# Editing a minibinder against HypA

The target is the hydrogenase maturation factor HypA from Ktedonobacterales, possibly a single domain of it.

Target sequence: MQGIVHTILASAQQAGAVRVTNVQLELGVSGHFTEEAVRQYFQILTEHTAIEGATLTLSWLPAAYQCLSCQRRFESTSSAATCPQCGDVALEISHQDECSIRAIDVVLPDQ

Starting minibinder: SSDFYKLAKGKELKKLRIEFYTEGGKPVMRLWFFLSDDENTIYVAVNVKSKEEAEEQIKLFKELLKQ

A model of the two together, with the target as the first chain:
């Protein structure tokens, strides 16, 4: 999260922006972050920066799973995935733990 | 295109959106310039491949709007 905030601030500074109004992040479900924790951490790290008060939009990238009982493969944005066909435990077969910036919206100073 | 410059004249840069994604396995940024006046909002997007290109495009747009 700190590296992400640093990148946002650097990008805003290079654009000559005075504020960041929106941040769009993509999060991998395998990172085991809750939405609440991500928003709380983001708020703490952005306090007293040009990002403070920005709208945070989160998108979750699904991981692939395979059911232990019926062998069905499926995707899920839930870290505790159960098979949609039979309800048994499924194992993650495709790891998705990345956090990346999709977009930011910034405001430039008037001249 | 040149038609965009005619439409952009007299408008203010309302918002800049910076998108980050990959194209052919390489990082790309797309800059969206949103311009508004009393009547409407228009936008243009340009792809850039480096932070230096991004800075150059933003500078050029700011200079265009001063005219």
């Amino acid at each position: 999260m700190q590296g992400i905030v640093h990148t946002i601030l650097a990008s805003a500074q290079q654009a000559g922006a005075v504020r960041v109004t929106n941040v769009q992040l993509e999060l991998g479900v395998s990172g085991h972050f809750t939405e609440e924790a991500v928003r709380q951490y983001f708020q703490i790290l952005t306090e007293h920066t040009a990002i403070e008060g920005a709208t945070l939009t989160l998108s979750w990238l699904p991981a692939a799973y395979q059911c232990l009982s019926c062998q069905r493969r499926f995707e899920s944005t839930s870290s505790a995935a159960t098979c949609p066909q039979c309800g048994d435990v499924a194992l993650e077969i495709s790891h998705q733990d990345e956090c990346s910036i999709r977009a930011i919206d910034v405001v430039l100073p008037d001249q | 295109s040149s038609d965009f410059y005619k439409l952009a004249k007299g408008k203010e840069l309302k918002k800049l959106r910076i998108e980050f994604y990959t194209e052919g396995g390489k990082p790309v940024m797309r800059l969206w310039f949103f311009l508004s006046d009393d009547e409407n909002t228009i936008y243009v997007a340009v792809n850039v491949k480096s932070k230096e290109e991004a800075e150059e495009q933003i500078k050029l747009f700011k200079e265009l709007l001063k005219q």

All structures and binding changes here come from a computer model's assessment of predicted interfaces, not from measurements.

## The binder's first strand

Problem: Step 1 applies L16W/R17Y/I18M/E19A to the starting design. What follows from changing this stretch of strand?

Solution: The modelled interface deteriorates sharply, and no reliable pose emerges. Originally, binder Leu16 and Ile18 pack against target Val106 and Ile104 and form backbone hydrogen bonds with them, pairing strand with strand. Binder Arg17 makes a salt bridge to target Asp105, and Glu19 touches target Ala103. Lost charge or added bulk could be responsible, but the edits cannot be separated. The starting design remains the current lead.

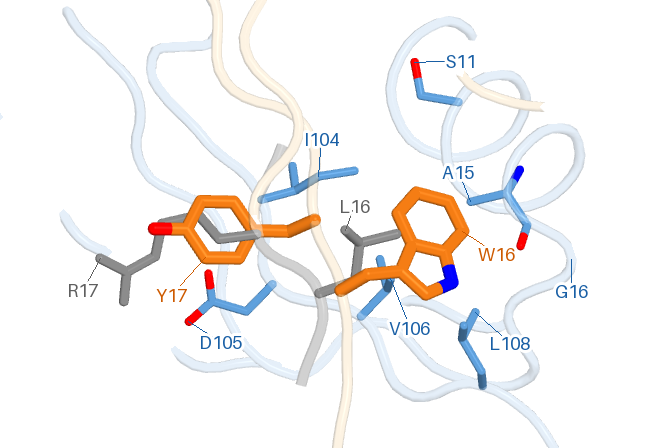
R17Y and L16W laid onto the earlier pose near target Ile104, Asp105 and Val106, with old side chains gray, new ones orange and target residues blue. The close-ups each come from a single predicted structure, whose polar contacts are dashed; the discussion ignores those that don't recur across predictions.

Problem: Step 2 tries E19I alone. How does a hydrophobic side chain fare here?

Solution: The edit is expected to hurt and is dropped. Binder Glu19 rests on target Ala103, whereas Ile19 only grazes it and Arg102. Binder Phe20 gains contact with target Ile104, without compensating. Glutamate may be the better neighbour for the positively charged Arg102.

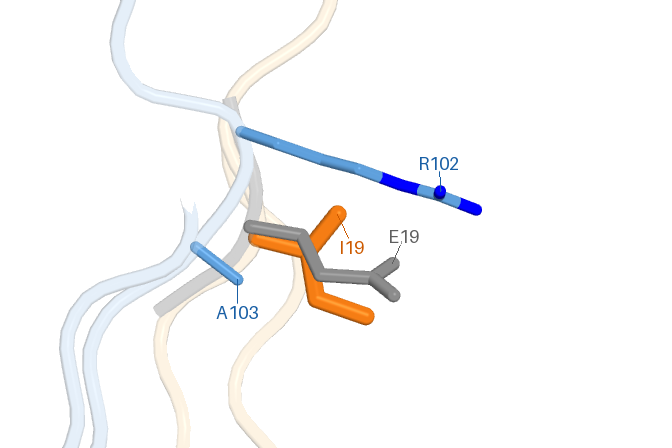
E19I beside target Arg102 and Ala103.

Problem: What does L16N/R17K do in step 3?

Solution: It is expected to hurt badly, leaving the model unable to place the binder with confidence. Lysine preserves the positive charge facing target Asp105, but asparagine puts a polar amide where binder Leu16 meets target Val106. That makes position 16 the likelier cause, though the pair cannot prove it. Neither edit is kept.

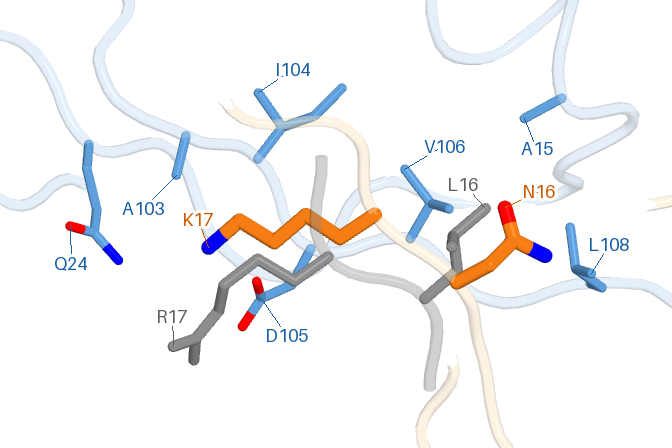
R17K and L16N laid onto the earlier pose near target Asp105 and Val106.

Problem: Step 4 makes only L16K. What is the effect?

Solution: The modelled interface deteriorates severely, again with no dependable pose. This time position 16 alone is responsible. Leucine offers target Val106 a branched hydrocarbon surface, while lysine brings a charge that is costly to bury. Together with the tryptophan and asparagine variants, this suggests a need for a medium-sized hydrophobic residue. Leu16 stays.

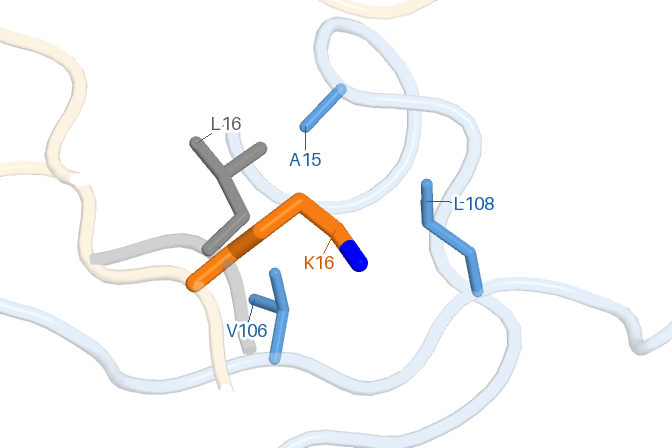
L16K near target Ala15, Val106 and Leu108.

Problem: Step 5 introduces histidine in the first strand and second helix, F20H/E55H. How does the design respond?

Solution: The pair is expected to hurt and is set aside. Binder His20 keeps the backbone pairing with target Arg102 and adds a hydrogen bond, but loses Phe20's packing on target Ile101 and Ala103. Binder His55 touches target Gln14, as Glu55 does, and also bonds to its backbone. The new bonds may not repay the lost hydrophobic contact, although neither edit is tested alone.

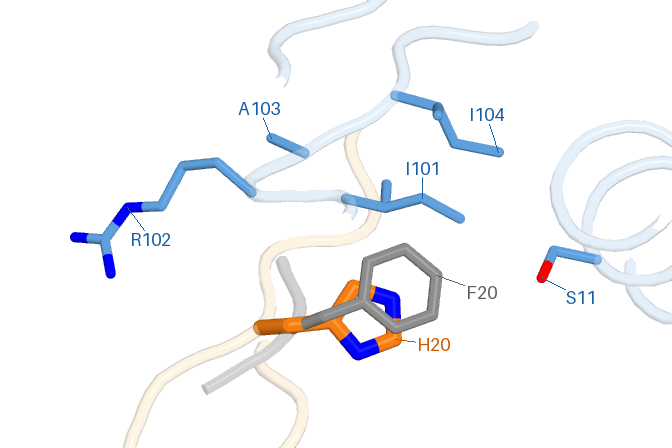
F20H near target Ile101, Arg102 and Ala103.

## The far end of the second helix

Problem: Step 6 exchanges one positive residue for another, K62R. Does the model distinguish them?

Solution: Yes, the modelled interface improves, and this variant becomes the current lead. Binder Arg62 retains lysine's packing on target Leu108 and adds a hydrogen bond to the backbone of target Pro109. Arginine's long stem and broad, donor-rich tip probably let it lie along the leucine while reaching a carbonyl in the same loop.

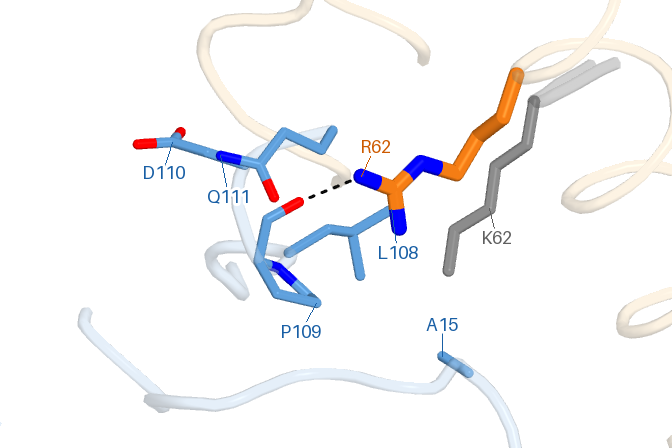
K62R beside target Leu108, Pro109, Asp110 and Gln111.

Problem: What happens when step 7 tries R62S at the same position?

Solution: Serine is expected to hurt, so Arg62 is retained. Binder Ser62 hardly reaches target Leu108, and the bond to target Pro109 disappears. Serine can donate a hydrogen bond too, but it seems too short to span this gap.

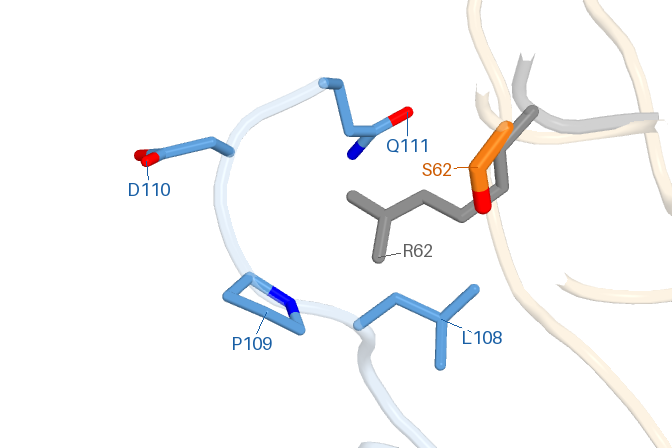
R62S beside target Leu108 and Pro109.

## Around the binder's fold

Problem: Step 8 reverses a charge early in the first strand with E12K. Does it matter?

Solution: The modelled interface is essentially unchanged. Neither glutamate nor lysine at binder position 12 makes a lasting contact with the target. A hydrogen bond appears elsewhere, between binder Glu55 and target Gln14, without a clear benefit. The current lead stands.

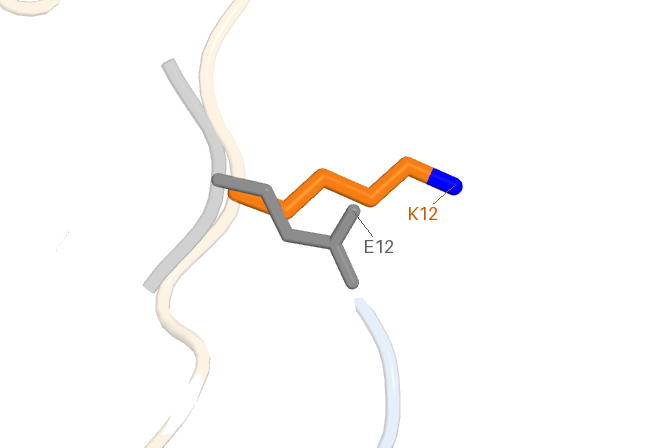
E12K, with no target residue near enough to draw.

Problem: Step 9 adds lysines to the first helix and a loop, L7K/E39K. What changes?

Solution: No appreciable effect is expected, and the edits are not adopted. Neither binder position engages the target steadily, before or after. As in step 8, extra positive charge away from the interface appears to offer little.

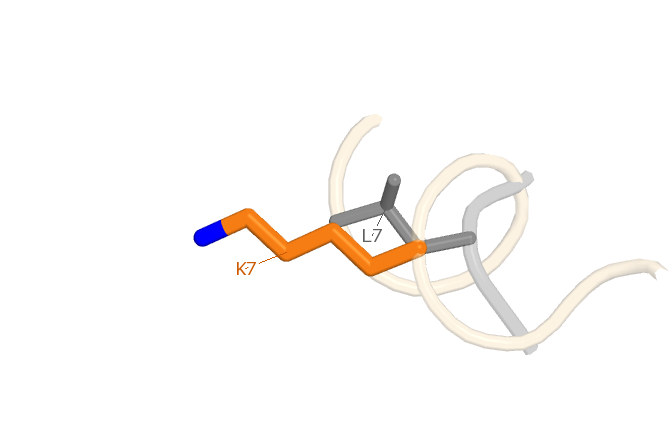
L7K, with no target residue within drawing range.

Problem: Step 10 puts glutamine into the second strand and second helix, M29Q/E55Q. What is the result?

Solution: The pair is expected to help, and both edits enter the current lead. Binder Gln55 trades Glu55's packing on target Gln14 for a hydrogen bond to that residue's backbone, which an amide can donate and a carboxylate cannot. Binder Gln29 just brushes target Ser11, where Met29 has no steady contact. Binder Phe20 also gains packing on target Ser11 and Ile104, while Glu19 loses a salt bridge it had formed with target Arg102. Either edit could underlie the gain.

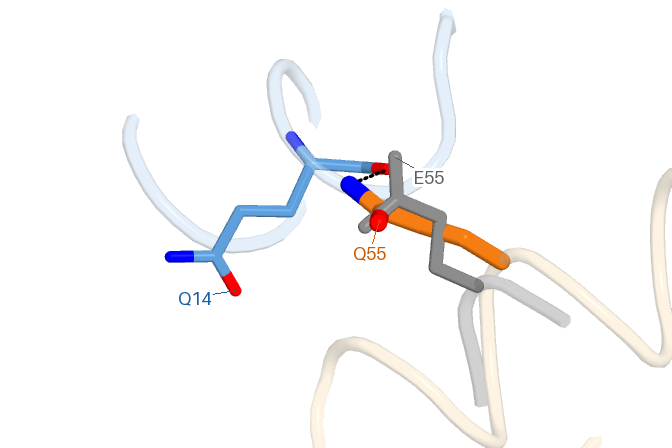
E55Q beside target Gln14.

## The paired strand and the neighbouring helices

Problem: Step 11 returns to the first strand with L13A/K15E/R17E/E19H. How does this combination fare?

Solution: The modelled interface deteriorates drastically, with no trustworthy pose, and the edits are discarded. In the current lead, binder Lys15 and Arg17 both form salt bridges with target Asp105. Glutamates would turn that attraction into repulsion, a plausible explanation. However, Ala13 also removes the leucine that touches target Leu108, and His19 replaces a glutamate in faint contact with target Arg102 and Ala103, so charge reversal is not isolated.

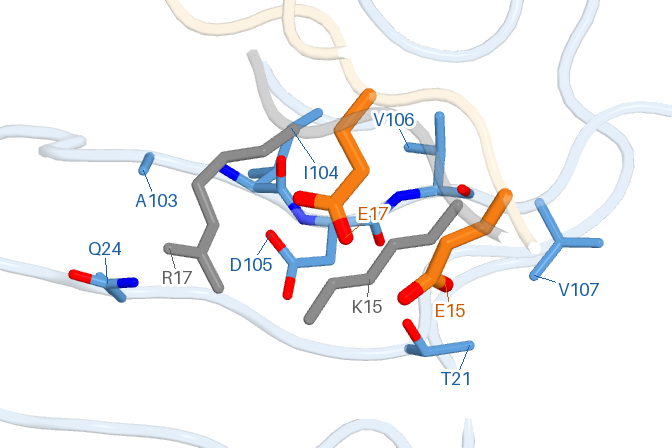
R17E and K15E laid onto the earlier pose around target Asp105.

Problem: Step 12 spreads V28R/Y43E/N47D/K51M across the second and third strands and the second helix. What does the model predict?

Solution: The modelled interface improves, and the whole set joins the current lead. Binder positions 28, 43 and 47 have no stable target contact in either version. Met51 keeps Lys51's packing on target Gln14 and extends it to Ser11, perhaps because a flexible, uncharged chain lies well along that helix. Binder Glu52 gains a hydrogen bond to Gln14, while Gln55 loses its own and Phe20 leaves target Ala103. Met51 is the most visible candidate, but the other edits may contribute indirectly.

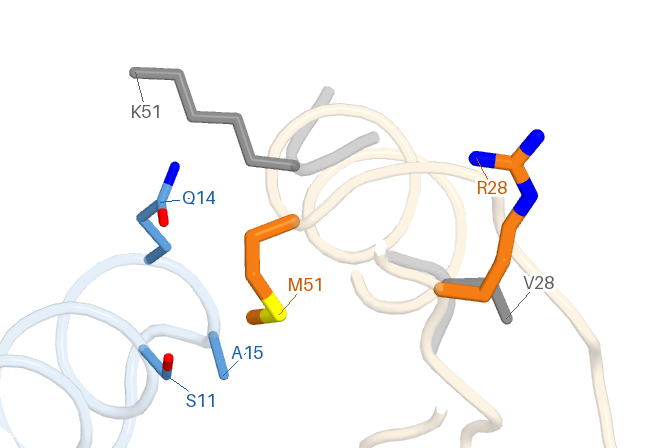
K51M and V28R, shown with target Ser11, Gln14 and Ala15.

Problem: Step 13 places amides along the second helix with M51N/I58Q. How do they suit it?

Solution: They are expected to hurt and are not carried forward. Binder Asn51 touches and hydrogen-bonds to target Gln14 but gives up Ser11. Gln58 replaces Ile58's packing on target Ala15 with a bond to its backbone. Elsewhere, binder Leu13 and Lys14 engage target Leu108 and Gln55 regains its bond. Against that, binder Phe20 loses target Ser11, Glu52 loses Gln14, and Arg62 loses Leu108. As in step 5, trading packing for hydrogen bonds seems unprofitable, though each edit's share is unknown.

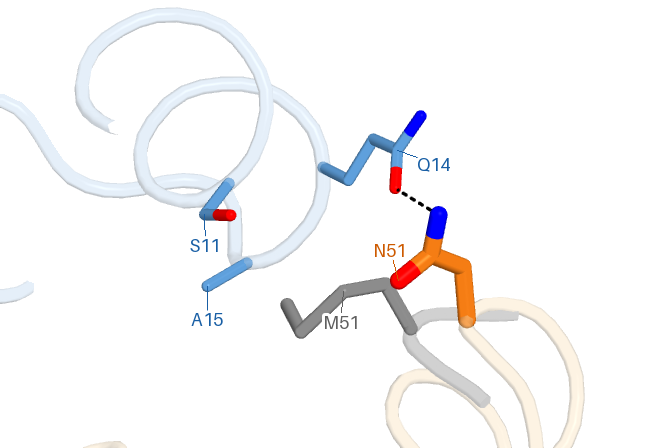
M51N near target Ser11, Gln14 and Ala15.

Problem: Step 14 alters the first strand and second helix together, R17F/F20W/I58E/K66P. What comes of it?

Solution: A large deterioration is predicted, with no credible pose, so the current lead is unchanged. Binder Phe17 cannot replace arginine's salt bridge to target Asp105. Trp20 may crowd the space that Phe20 fills among target Ser11, Ile101 and Ile104. Glu58 brings charge to the contact with target Ala15, and Pro66 replaces a lysine touching target Gln111 and may distort the helix end. Any of these could contribute.

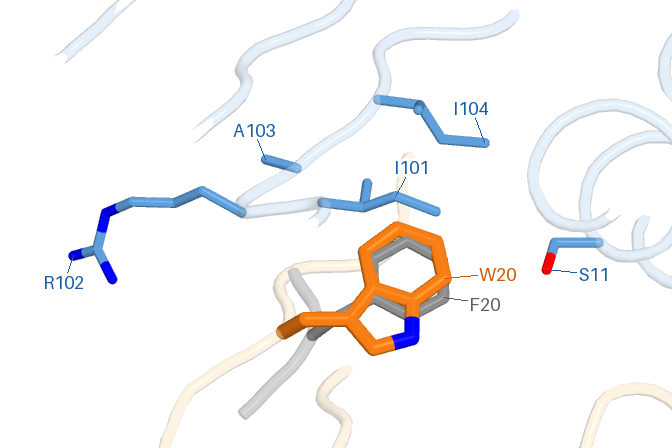
F20W laid onto the earlier pose among target Ser11, Ile101 and Ile104.

Problem: What about R17E/I18F/E19P/I58L in step 15?

Solution: These edits are expected to hurt greatly and are dropped; the model finds no convincing placement. Binder Glu17 would face the like-charged target Asp105, and Phe18 is bulkier than the isoleucine resting on target Ile104. Position 19 makes little contact, but proline lacks a backbone NH and fits poorly in strands. In such company, nothing can be concluded about the mild swap to Leu58 opposite target Ala15.

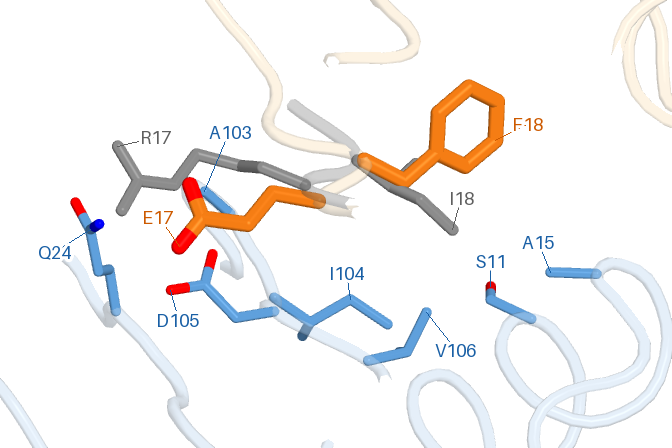
I18F and R17E laid onto the earlier pose near target Ile104 and Asp105.

Problem: Step 16 combines Y21F/M51K/Q55E/R62E, mostly on the second helix. Which way does the prediction move?

Solution: The modelled interface deteriorates, and the set is left behind. Binder Glu62 scarcely touches target Leu108, losing arginine's bond to Pro109 and its contact with Gln111. Lys51 still meets target Gln14 but not Ser11, while Glu55 rests on Gln14 more fully than Gln55 does. Position 21 stays out of contact. Binder Leu13 gains target Leu108, but Phe20 loses Ser11 and Glu52 loses its bond to Gln14. The result agrees with steps 6, 7 and 12 without singling out an edit.

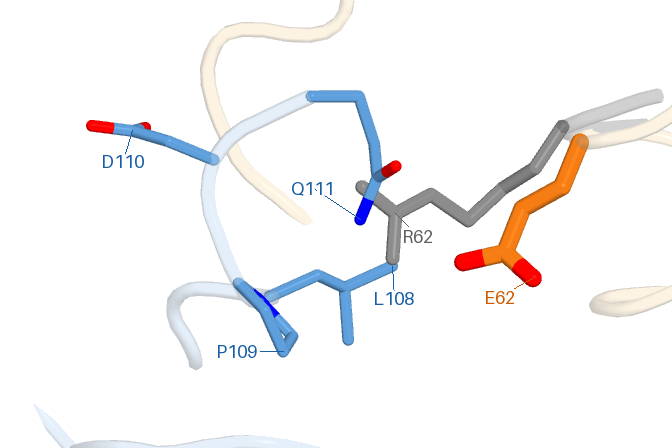
R62E beside target Leu108, Pro109, Asp110 and Gln111.

Problem: Step 17 makes the single edit I58R. What does arginine do here?

Solution: It is expected to hurt substantially, so Ile58 stays. Binder Arg58 still packs on target Ala15, bonds to its backbone and reaches Leu108. Binder Leu13 and Phe20 gain packing too, and only the bond from Glu52 to target Gln14 is lost. These contacts do not explain so large a decline. One possibility is that a charged group is costly in a partly buried spot suited to isoleucine.

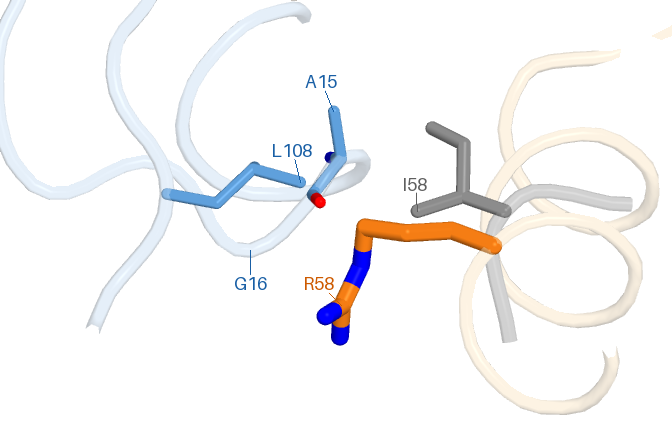
I58R near target Ala15, Gly16 and Leu108.

## The whole interface

The best design is the one from step 12, carrying V28R/M29Q/Y43E/N47D/K51M/E55Q/K62R. Its interface is modelled with confidence and is predicted to be far better than the starting one.

Final sequence: SSDFYKLAKGKELKKLRIEFYTEGGKPRQRLWFFLSDDENTIEVAVDVKSMEEAQEQIKLFRELLKQ

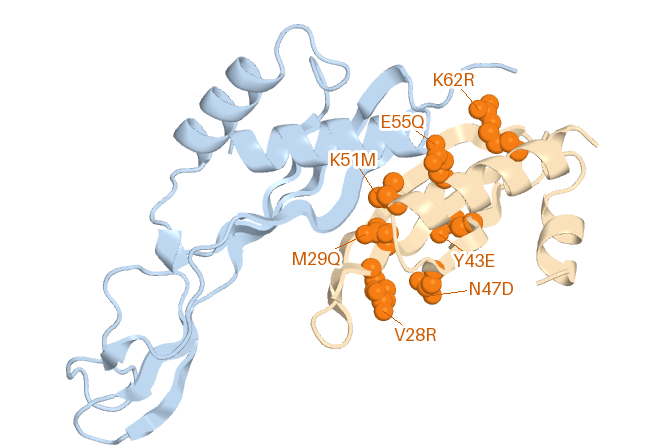
The final complex, with the target pale blue, the binder pale orange and the side chains that differ from the start as orange spheres.

The predictions favor a binder strand that pairs its backbone with target Arg102, Ile104 and Val106. Along it, they favor medium-sized hydrophobic residues at binder positions 16 and 18, phenylalanine at 20 against target Ser11, Ile101 and Ile104, and positive side chains at 15 and 17 facing target Asp105. Of these, only Leu16 is tested by a single edit; the others rest on contacts and combined changes.

On the binder's second helix, the model prefers isoleucine at 58 against target Ala15, and arginine at 62 to reach target Leu108 and the Pro109 backbone. Methionine at 51, covering target Ser11 and Gln14, belongs to a favorable combination. Binder Glu52 bonds to target Gln14, and Lys66 touches target Gln111.

The predictions argue against positive charge at binder positions 16 and 58, a short side chain at 62, and isoleucine in place of Glu19. Less directly, they discourage acidic residues opposite target Asp105 and added bulk or proline in the paired strand. Distant charge edits on their own change little, and a new hydrogen bond is no assurance of a predicted gain, especially when it displaces hydrophobic packing.